The target was the predicted metal-binding, possibly nucleic acid-binding protein from Chthonomonadaceae.

Target sequence: MRLDISEIIREPGKSAHYTVHEPPLVDEDIECTDDIIGQLDFINTGDALLLRGSCDTCVMLPCSRCCTYYQQPVSLVIEEQFELRAISTGPRSLPHIVVVEEDESPIAGKLFDGNVFDLTEMLRQYILLNQPTQPLPPQHKDLCSLCHRRPEEALAELRSEQDIEPSGHPAFARLRELLEEQP

Starting minibinder, 90 residues: GRHARIRRRIRRLKRRYIRRFLAGQKALRKAADAEVDRKVARHSGSHSSSRRRRRYYRLQANRAFAFLRRALLLQVLIQFLQAALQILRA

Backbone model:
């Protein structure tokens, strides 16, 4: 969703309320399972554009203990402020108001293309920032609600069933033998 | 005034460092995915053994990603604070 905010930024003191009801974001970095629902206010203070709001959604994340995907609720608190600047493109051109966003960076993720606000990109950035650093589904007595095991138990079972030596190379076995031969 | 201009510069830095963090996170995810693919490709075997091996490497890669993501977030935060302090001193 992209929003033309030209009318808001032209009039100091003008505000607008946007009810956010967007379809789930799905791309290579995010898998939302729910609509993104909330609210966003745009406020022109004269020299700045304020964005304030809140949204909620769910994303699929892999459990840090067993890698099984589960639905993780994500709550977004949106608070942004951008500079507004009057510019003229020539001696006969009328000045117009633009949103100032850093433009010398090669880094993708700008929120404005002229006076068009990219709501989808802002929501993407906030979702990515608000994901837990160690995703874990609800637990009961220290057991994973998905696999019902402790992390060490789940990993150990995968190793033994695949006949993989996780750091048990023959050289490590020889080191253990040498330690056992000591007096 | 001068104070308001400094605050605007710091807010622009915040946006820059958020974008830098997200770009770094994406690169970490791609590297983790490539590592899983590489490790699975090196071990030929039955179909069931290959799927279980992929899950094992995926678990290890996801744990490494979670750790490196936390480290990246801290590094970017420190860089942002250092840059913001330089603006405040000027």
């Amino acid at each position: 969703m992209r929003l033309d905010i030209s009318e808001i930024i032209r009039e100091p003191g003008k505000s607008a309320h946007y009810t956010v009801h967007e379809p789930p974001l799905v791309d290579e970095d995010i898998e939302c399972t729910d609509d993104i629902i909330g609210q966003l206010d745009f406020i022109n203070t004269g020299d700045a554009l304020l964005l304030r709001g809140s949204c909620d959604t769910c994303v699929m994340l892999p459990c840090s203990r067993c890698c099984t995907y589960y639905q993780q609720p994500v709550s977004l608190v949106i608070e942004e402020q951008f500079e507004l600047r009057a510019i003229s493109t020539g001696p006969r051109s009328l000045p117009h108001i633009v949103v100032v966003e850093e433009d010398e960076s090669p880094i993708a993720g700008k929120l404005f293309d002229g006076n068009v606000f990219d709501l989808t990109e802002m929501l993407r950035q906030y979702i990515l920032l608000n994901q837990p650093t160690q995703p874990l589904p609800p637990q009961h007595k220290d057991l994973c609600s998905l696999c019902h095991r402790r992390p060490e138990e789940a990993l150990a079972e995968l190793r033994s069933e695949q006949d993989i030596e996780p750091s048990g190379h023959p050289a490590f076995a020889r080191l253990r033998e040498l330690l056992e031969e000591q007096p | 005034g001068r104070h308001a201009r400094i605050r605007r510069r710091i807010r622009r830095l915040k946006r820059r460092y958020i974008r830098r963090f997200l770009a770094g996170q994406k690169a970490l995810r791609k590297a983790a995915d490539a590592e899983v693919d590489r490790k699975v490709a090196r071990h030929s075997g039955s179909h069931s053994s290959s799927r279980r091996r992929r899950r094992y490497y995926r678990l290890q890669a996801n744990r490494a990603f979670a750790f490196l993501r936390r480290a990246l977030l801290l590094q970017v935060l420190i860089q942002f604070l250092q840059a913001a302090l330089q603006i405040l001193r000027a």

All structures and effects on binding described here were predicted computationally, and none was measured in the laboratory.

The I18N/R52S mutant ranked far lower than the starting design, which remained the template. Binder I18 had lightly touched target Q125 and L129, while binder R52 had lain against target L158 and formed a salt bridge with E161. The mutant could not be placed reliably on the target. Loss of the charge pair or of the hydrophobic isoleucine could have been responsible.

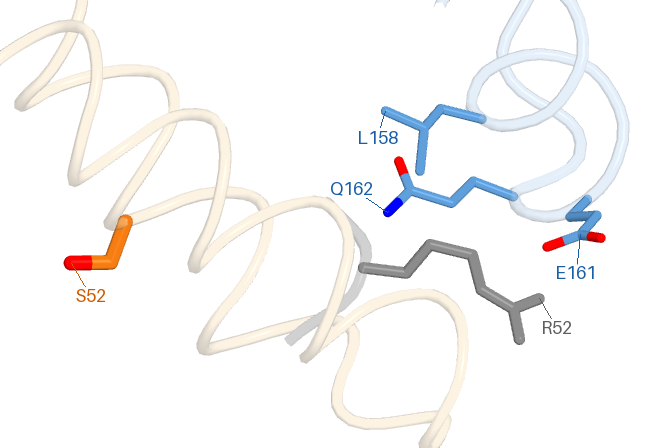
R52S overlaid on the template's pose, with the old side chain in gray, the new one in orange and target L158, E161 and Q162 in blue. In every panel, a dashed line is a polar contact in that particular model; only those that persist from model to model count as bonds in the text.

R53V/A66Y was predicted to improve binding and became the template. Binder V53 kept the arginine's contact with target I164. In helix 2, A66 had only grazed target T133, whereas Y66 packed against target P135. An aromatic ring suits the nonpolar face of a proline and may explain the gain, although the mutations were not tested separately.

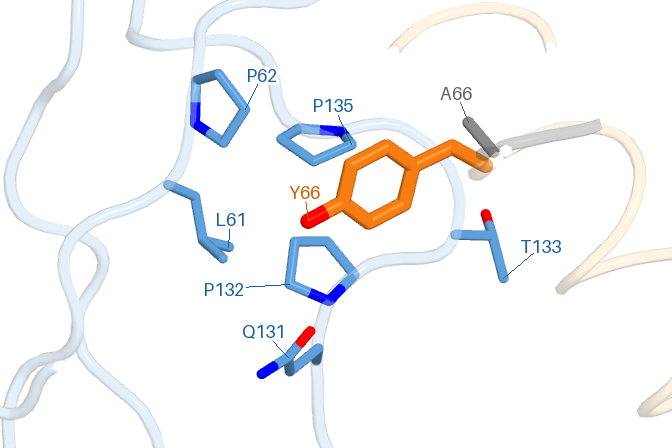
A66Y with target L61, P62, Q131, P132, T133 and P135.

R20H/E35D was expected to be a much weaker binder and was discarded. Binder R20 had made slight contact with target P183, and binder E35 had rested against target A171 and R174. No dependable complex was obtained. The shorter aspartate may have failed to reach that target helix, but the loss of positive charge at position 20 could also have mattered.

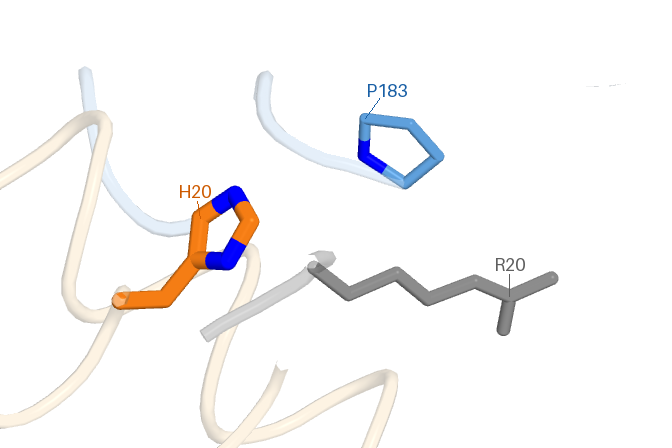
R20H overlaid on the template's pose, beside target P183.

L59W/N62F/Y66F/R69K ranked far worse and was not kept. The new aromatic residues all broadened their contacts: W59 reached target R65, C66 and L155 as well as C67, F62 added target C67, and F66 added target P62 and T133. However, K69 lost the hydrogen bond that R69 had donated to the backbone of target L128. The extra packing evidently did not offset the costs, which may have included this bond or crowding along helix 2.

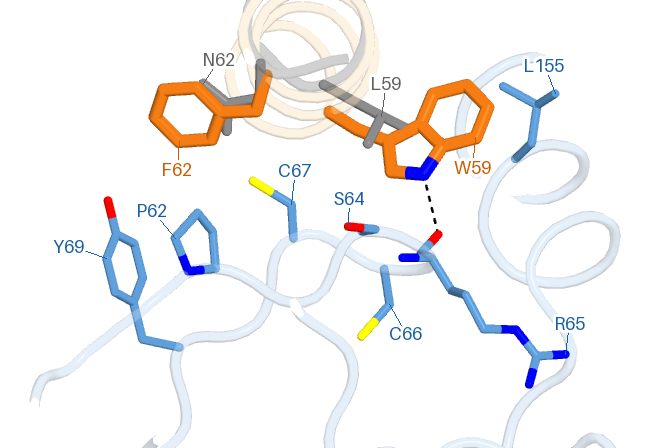
L59W and N62F with target P62, S64, R65, C66, C67, Y69 and L155.

R63K left predicted binding essentially unchanged, and the template was retained. Binder R63 had hydrogen-bonded to the backbone of target S64 and R65, whereas the lysine only brushed target S64 and H169. These bonds therefore seemed dispensable, at least while the positive charge was preserved.

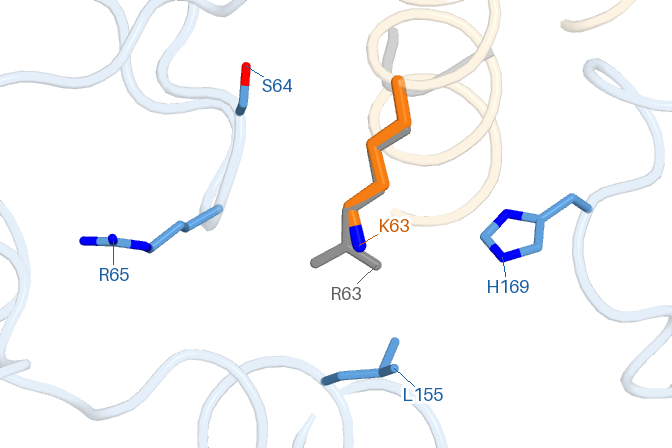
R63K with target S64, R65, L155 and H169.

R11W ranked higher and was carried forward. In helix 1, R11 had contacted target Q81 through packing and a hydrogen bond. The tryptophan gave up that bond but lay across target E79, E80 and Q81, and binder K14 gained a hydrogen bond to the E79 backbone. The broad indole probably covered this strand better, since even polar residues offer backbone and methylene groups for a ring to rest on.

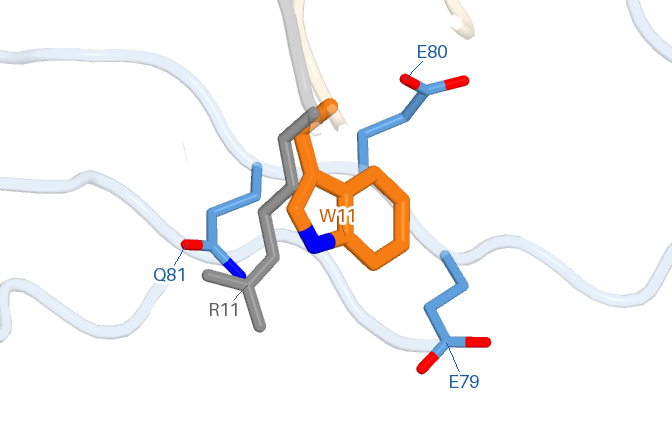
R11W with target E79, E80 and Q81.

L68Y was predicted to impair binding severely and was not adopted. Binder L68 had made a hydrophobic contact with L175 in a target helix, and the mutant had no reliable binding mode. The larger, more polar tyrosine may have fitted poorly in this template, although no new contacts were available to confirm that.

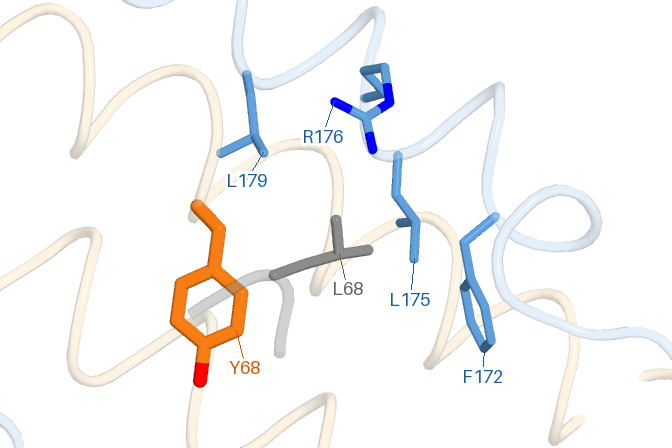
L68Y overlaid on the template's pose, with target F172, L175, R176 and L179.

Y57N ranked much lower, leaving the template in place. Binder Y57 had packed against target I164, whereas the asparagine hydrogen-bonded to target H169. The binder shifted, and its R8, R16 and R19 lost salt bridges to target D47, E102 and E101, respectively. The tyrosine in helix 2 may thus have helped to hold an orientation on which charge pairs in helix 1 depended.

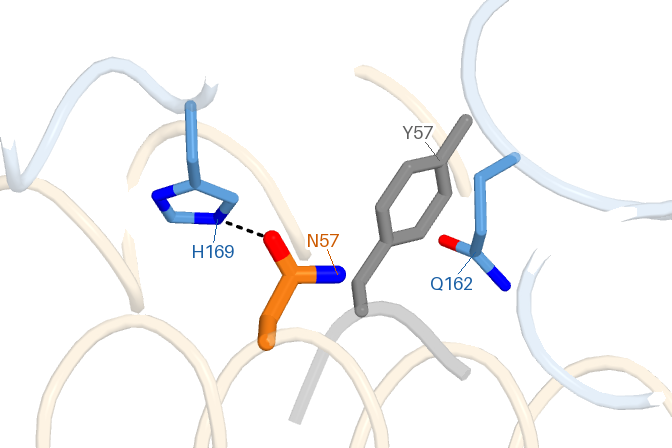
Y57N with target Q162 and H169, the template binder overlaid on the mutant's pose.

R55I/L72W ranked about level with the template and was not taken up. Binder I55 lost the arginine's hydrogen bond to the backbone of target C66 and only skimmed C67 and L158. Binder W72 reached target L179, where the leucine had made no consistent contact. A loss and a gain may have cancelled, or both may have mattered little.

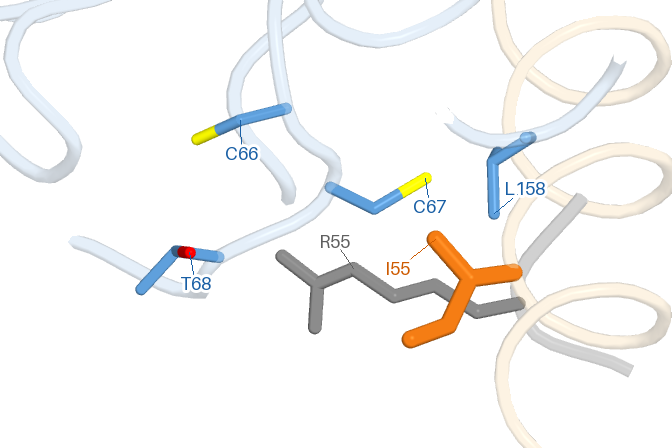
R55I with target C66, C67, T68 and L158.

R7L/R20N/E35Y/Y56W was expected to bind far more weakly and was set aside. In the template, R7 lay against target Q81, R20 paired with target E104, E35 grazed target A171, and Y56 sat among target L155, L158 and I164. The mutant yielded no trustworthy pose. Removing the salt bridge or overfilling the hydrophobic site were plausible causes, but neither was isolated.

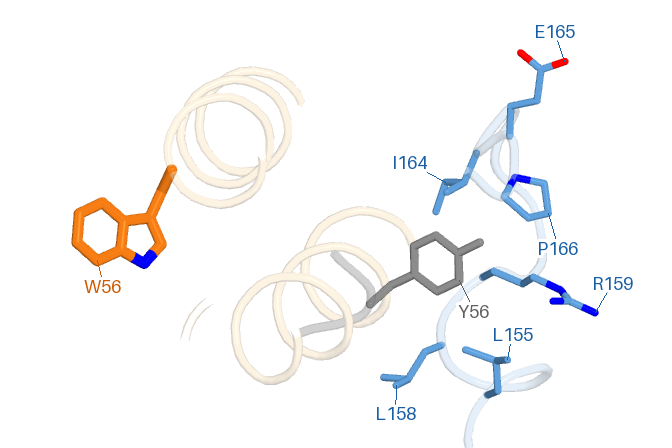
Y56W overlaid on the template's pose, with target L155, L158, R159, I164, E165 and P166.

K14R/K39R/A61G/L68Y ranked better and became the template. Binder R14 kept the bond to the backbone of target E79 and added a salt bridge to E80 and a hydrogen bond to Y126, consistent with the ability of a guanidinium group to engage several partners. Binder R39 packed against target F172, where the lysine had only brushed S167 and A171. Binder Y68 contacted target R176 as well as L175, and position 61 made no consistent contact before or after. L68Y alone had ranked far worse, so its effect apparently depended on the accompanying mutations, and the gain could not be assigned to any one of them.

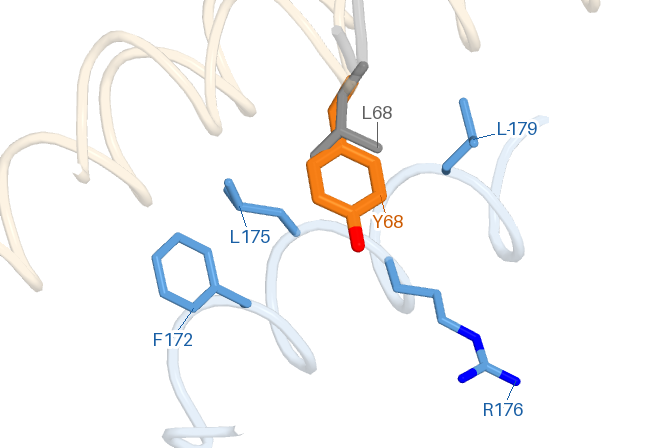
L68Y with target F172, L175, R176 and L179.

A23P/Q25R/R42E/Q75E was predicted to impair binding greatly and was dropped. Binder R25 gained packing with target L128 and a hydrogen bond to Q131. However, charge reversal at position 42 removed a salt bridge to target E165, and E75 lost the glutamine's hydrogen bond to the backbone of target L179, as expected of a carboxylate that cannot donate one. Proline may also have distorted helix 1, where R15 and R19 lost bonds to the backbone of target G109 and I107.

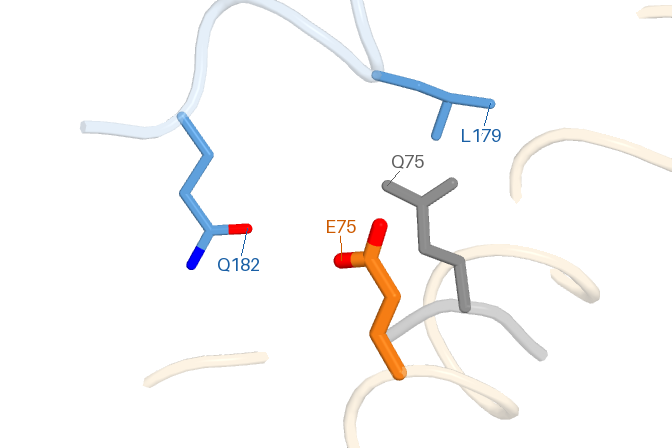
Q75E with target L179 and Q182.

The Q25R/S46G mutant ranked far below the template and was not retained. Binder position 25 touched target L128 only lightly with either side chain, and position 46 had no lasting contact, so local contacts did not explain the result. Elsewhere, binder R8 and R12 lost salt bridges to target D47 and E83. Glycine may have loosened helix 1, but an effect of R25 could not be excluded.

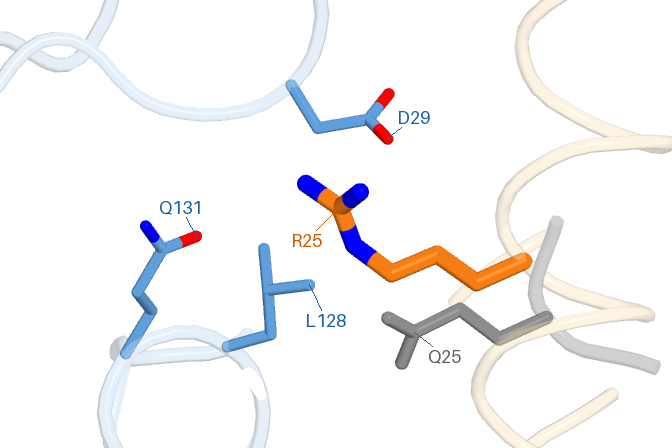
Q25R with target D29, L128 and Q131.

R7K/V53S/Y68I/L72Q was expected to bind about as well as the template, which was kept. Binder K7 and Q72 had looser contacts than their predecessors with target Q81 and L179, respectively, while S53 gained a hydrogen bond to target Q162. Binder I68 packed against target L175 and L179, suggesting that an aliphatic side chain could stand in for tyrosine in this context.

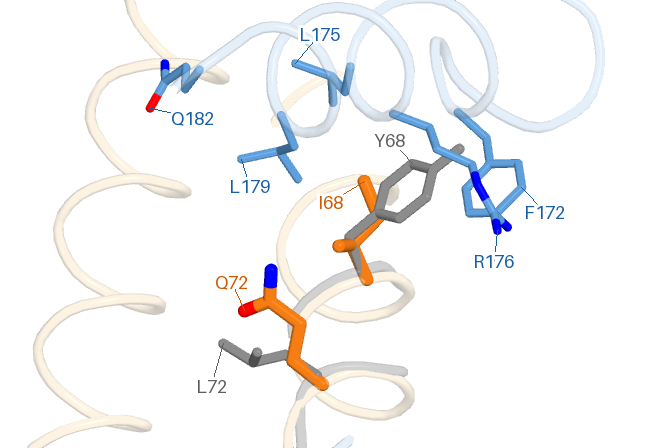
Y68I and L72Q with target F172, L175, R176, L179 and Q182.

R20E/Y56K ranked much worse and was rejected. Binder R20 had formed a salt bridge with target E104, and binder Y56 had packed against target L155, L158 and R159, hydrogen-bonding to the last. Neither replacement held a consistent contact, and the binder adopted a different pose. Glutamate was probably repelled by the acidic loop, and lysine was probably ill suited to two leucines and an arginine, but their shares were not resolved.

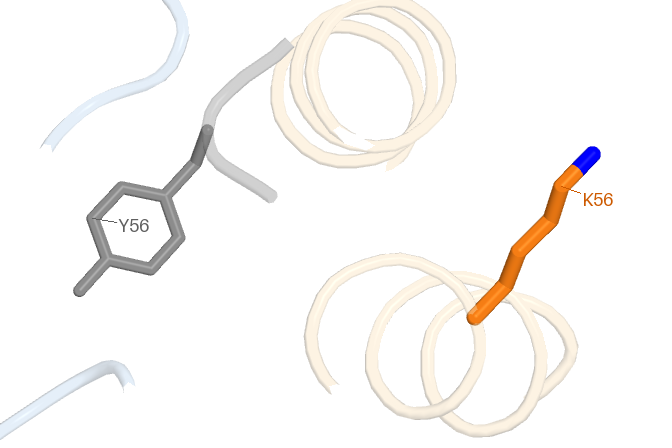
Y56K, with the template binder overlaid on the mutant's pose.

The best design overall carried R11W/K14R/K39R/R53V/A61G/A66Y/L68Y. It ranked far higher than the starting design, and its interface was predicted with confidence.

Final sequence: GRHARIRRRIWRLRRRYIRRFLAGQKALRKAADAEVDRRVARHSGSHSSSRRVRRYYRLQGNRAFYFYRRALLLQVLIQFLQAALQILRA

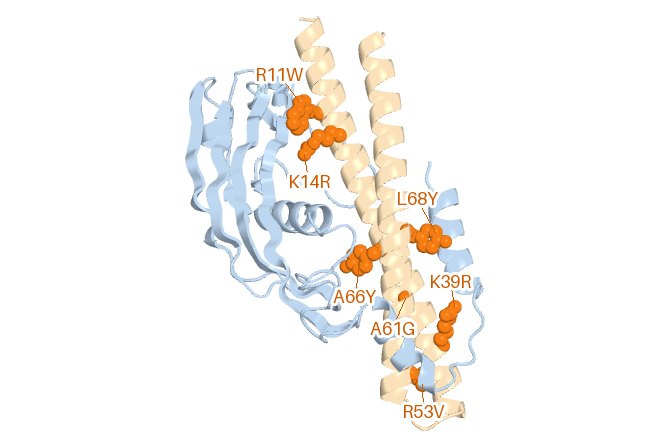
The final complex, with the target in pale blue, the binder in pale orange and side chains that differ from the start as orange spheres.

Taken together, the predictions favored a binder whose helix 1 presented arginines to the target's acidic residues: R8 and R12 to E83, R14 and R15 to E80, R16 to E102, R20 to E104 and R42 to E165. Tryptophan at binder position 11, covering the target strand from E79 to Q81, was the only improvement traced to a single mutation. Binder I18, F21 and L22 supplied hydrophobic contacts around target L129.

In helix 2, the favored design placed tyrosines at position 56, against target L155 and L158, and at position 66, against target P135, and it kept Y57. Position 68 met target L175 with a largely hydrophobic side chain whose acceptable size depended on context. Binder R69 and Q75 provided hydrogen bonds to the target backbone, whereas those from R55 and R63 appeared replaceable.

The predictions argued against asparagine at position 57 and against introducing Y68 alone. With less certainty, because these mutations came in groups, they also disfavored replacing R20 or Y56, placing acidic residues opposite the target's acidic loops, adding several bulky rings near target P62 and C67, and putting proline or glycine into helix 1.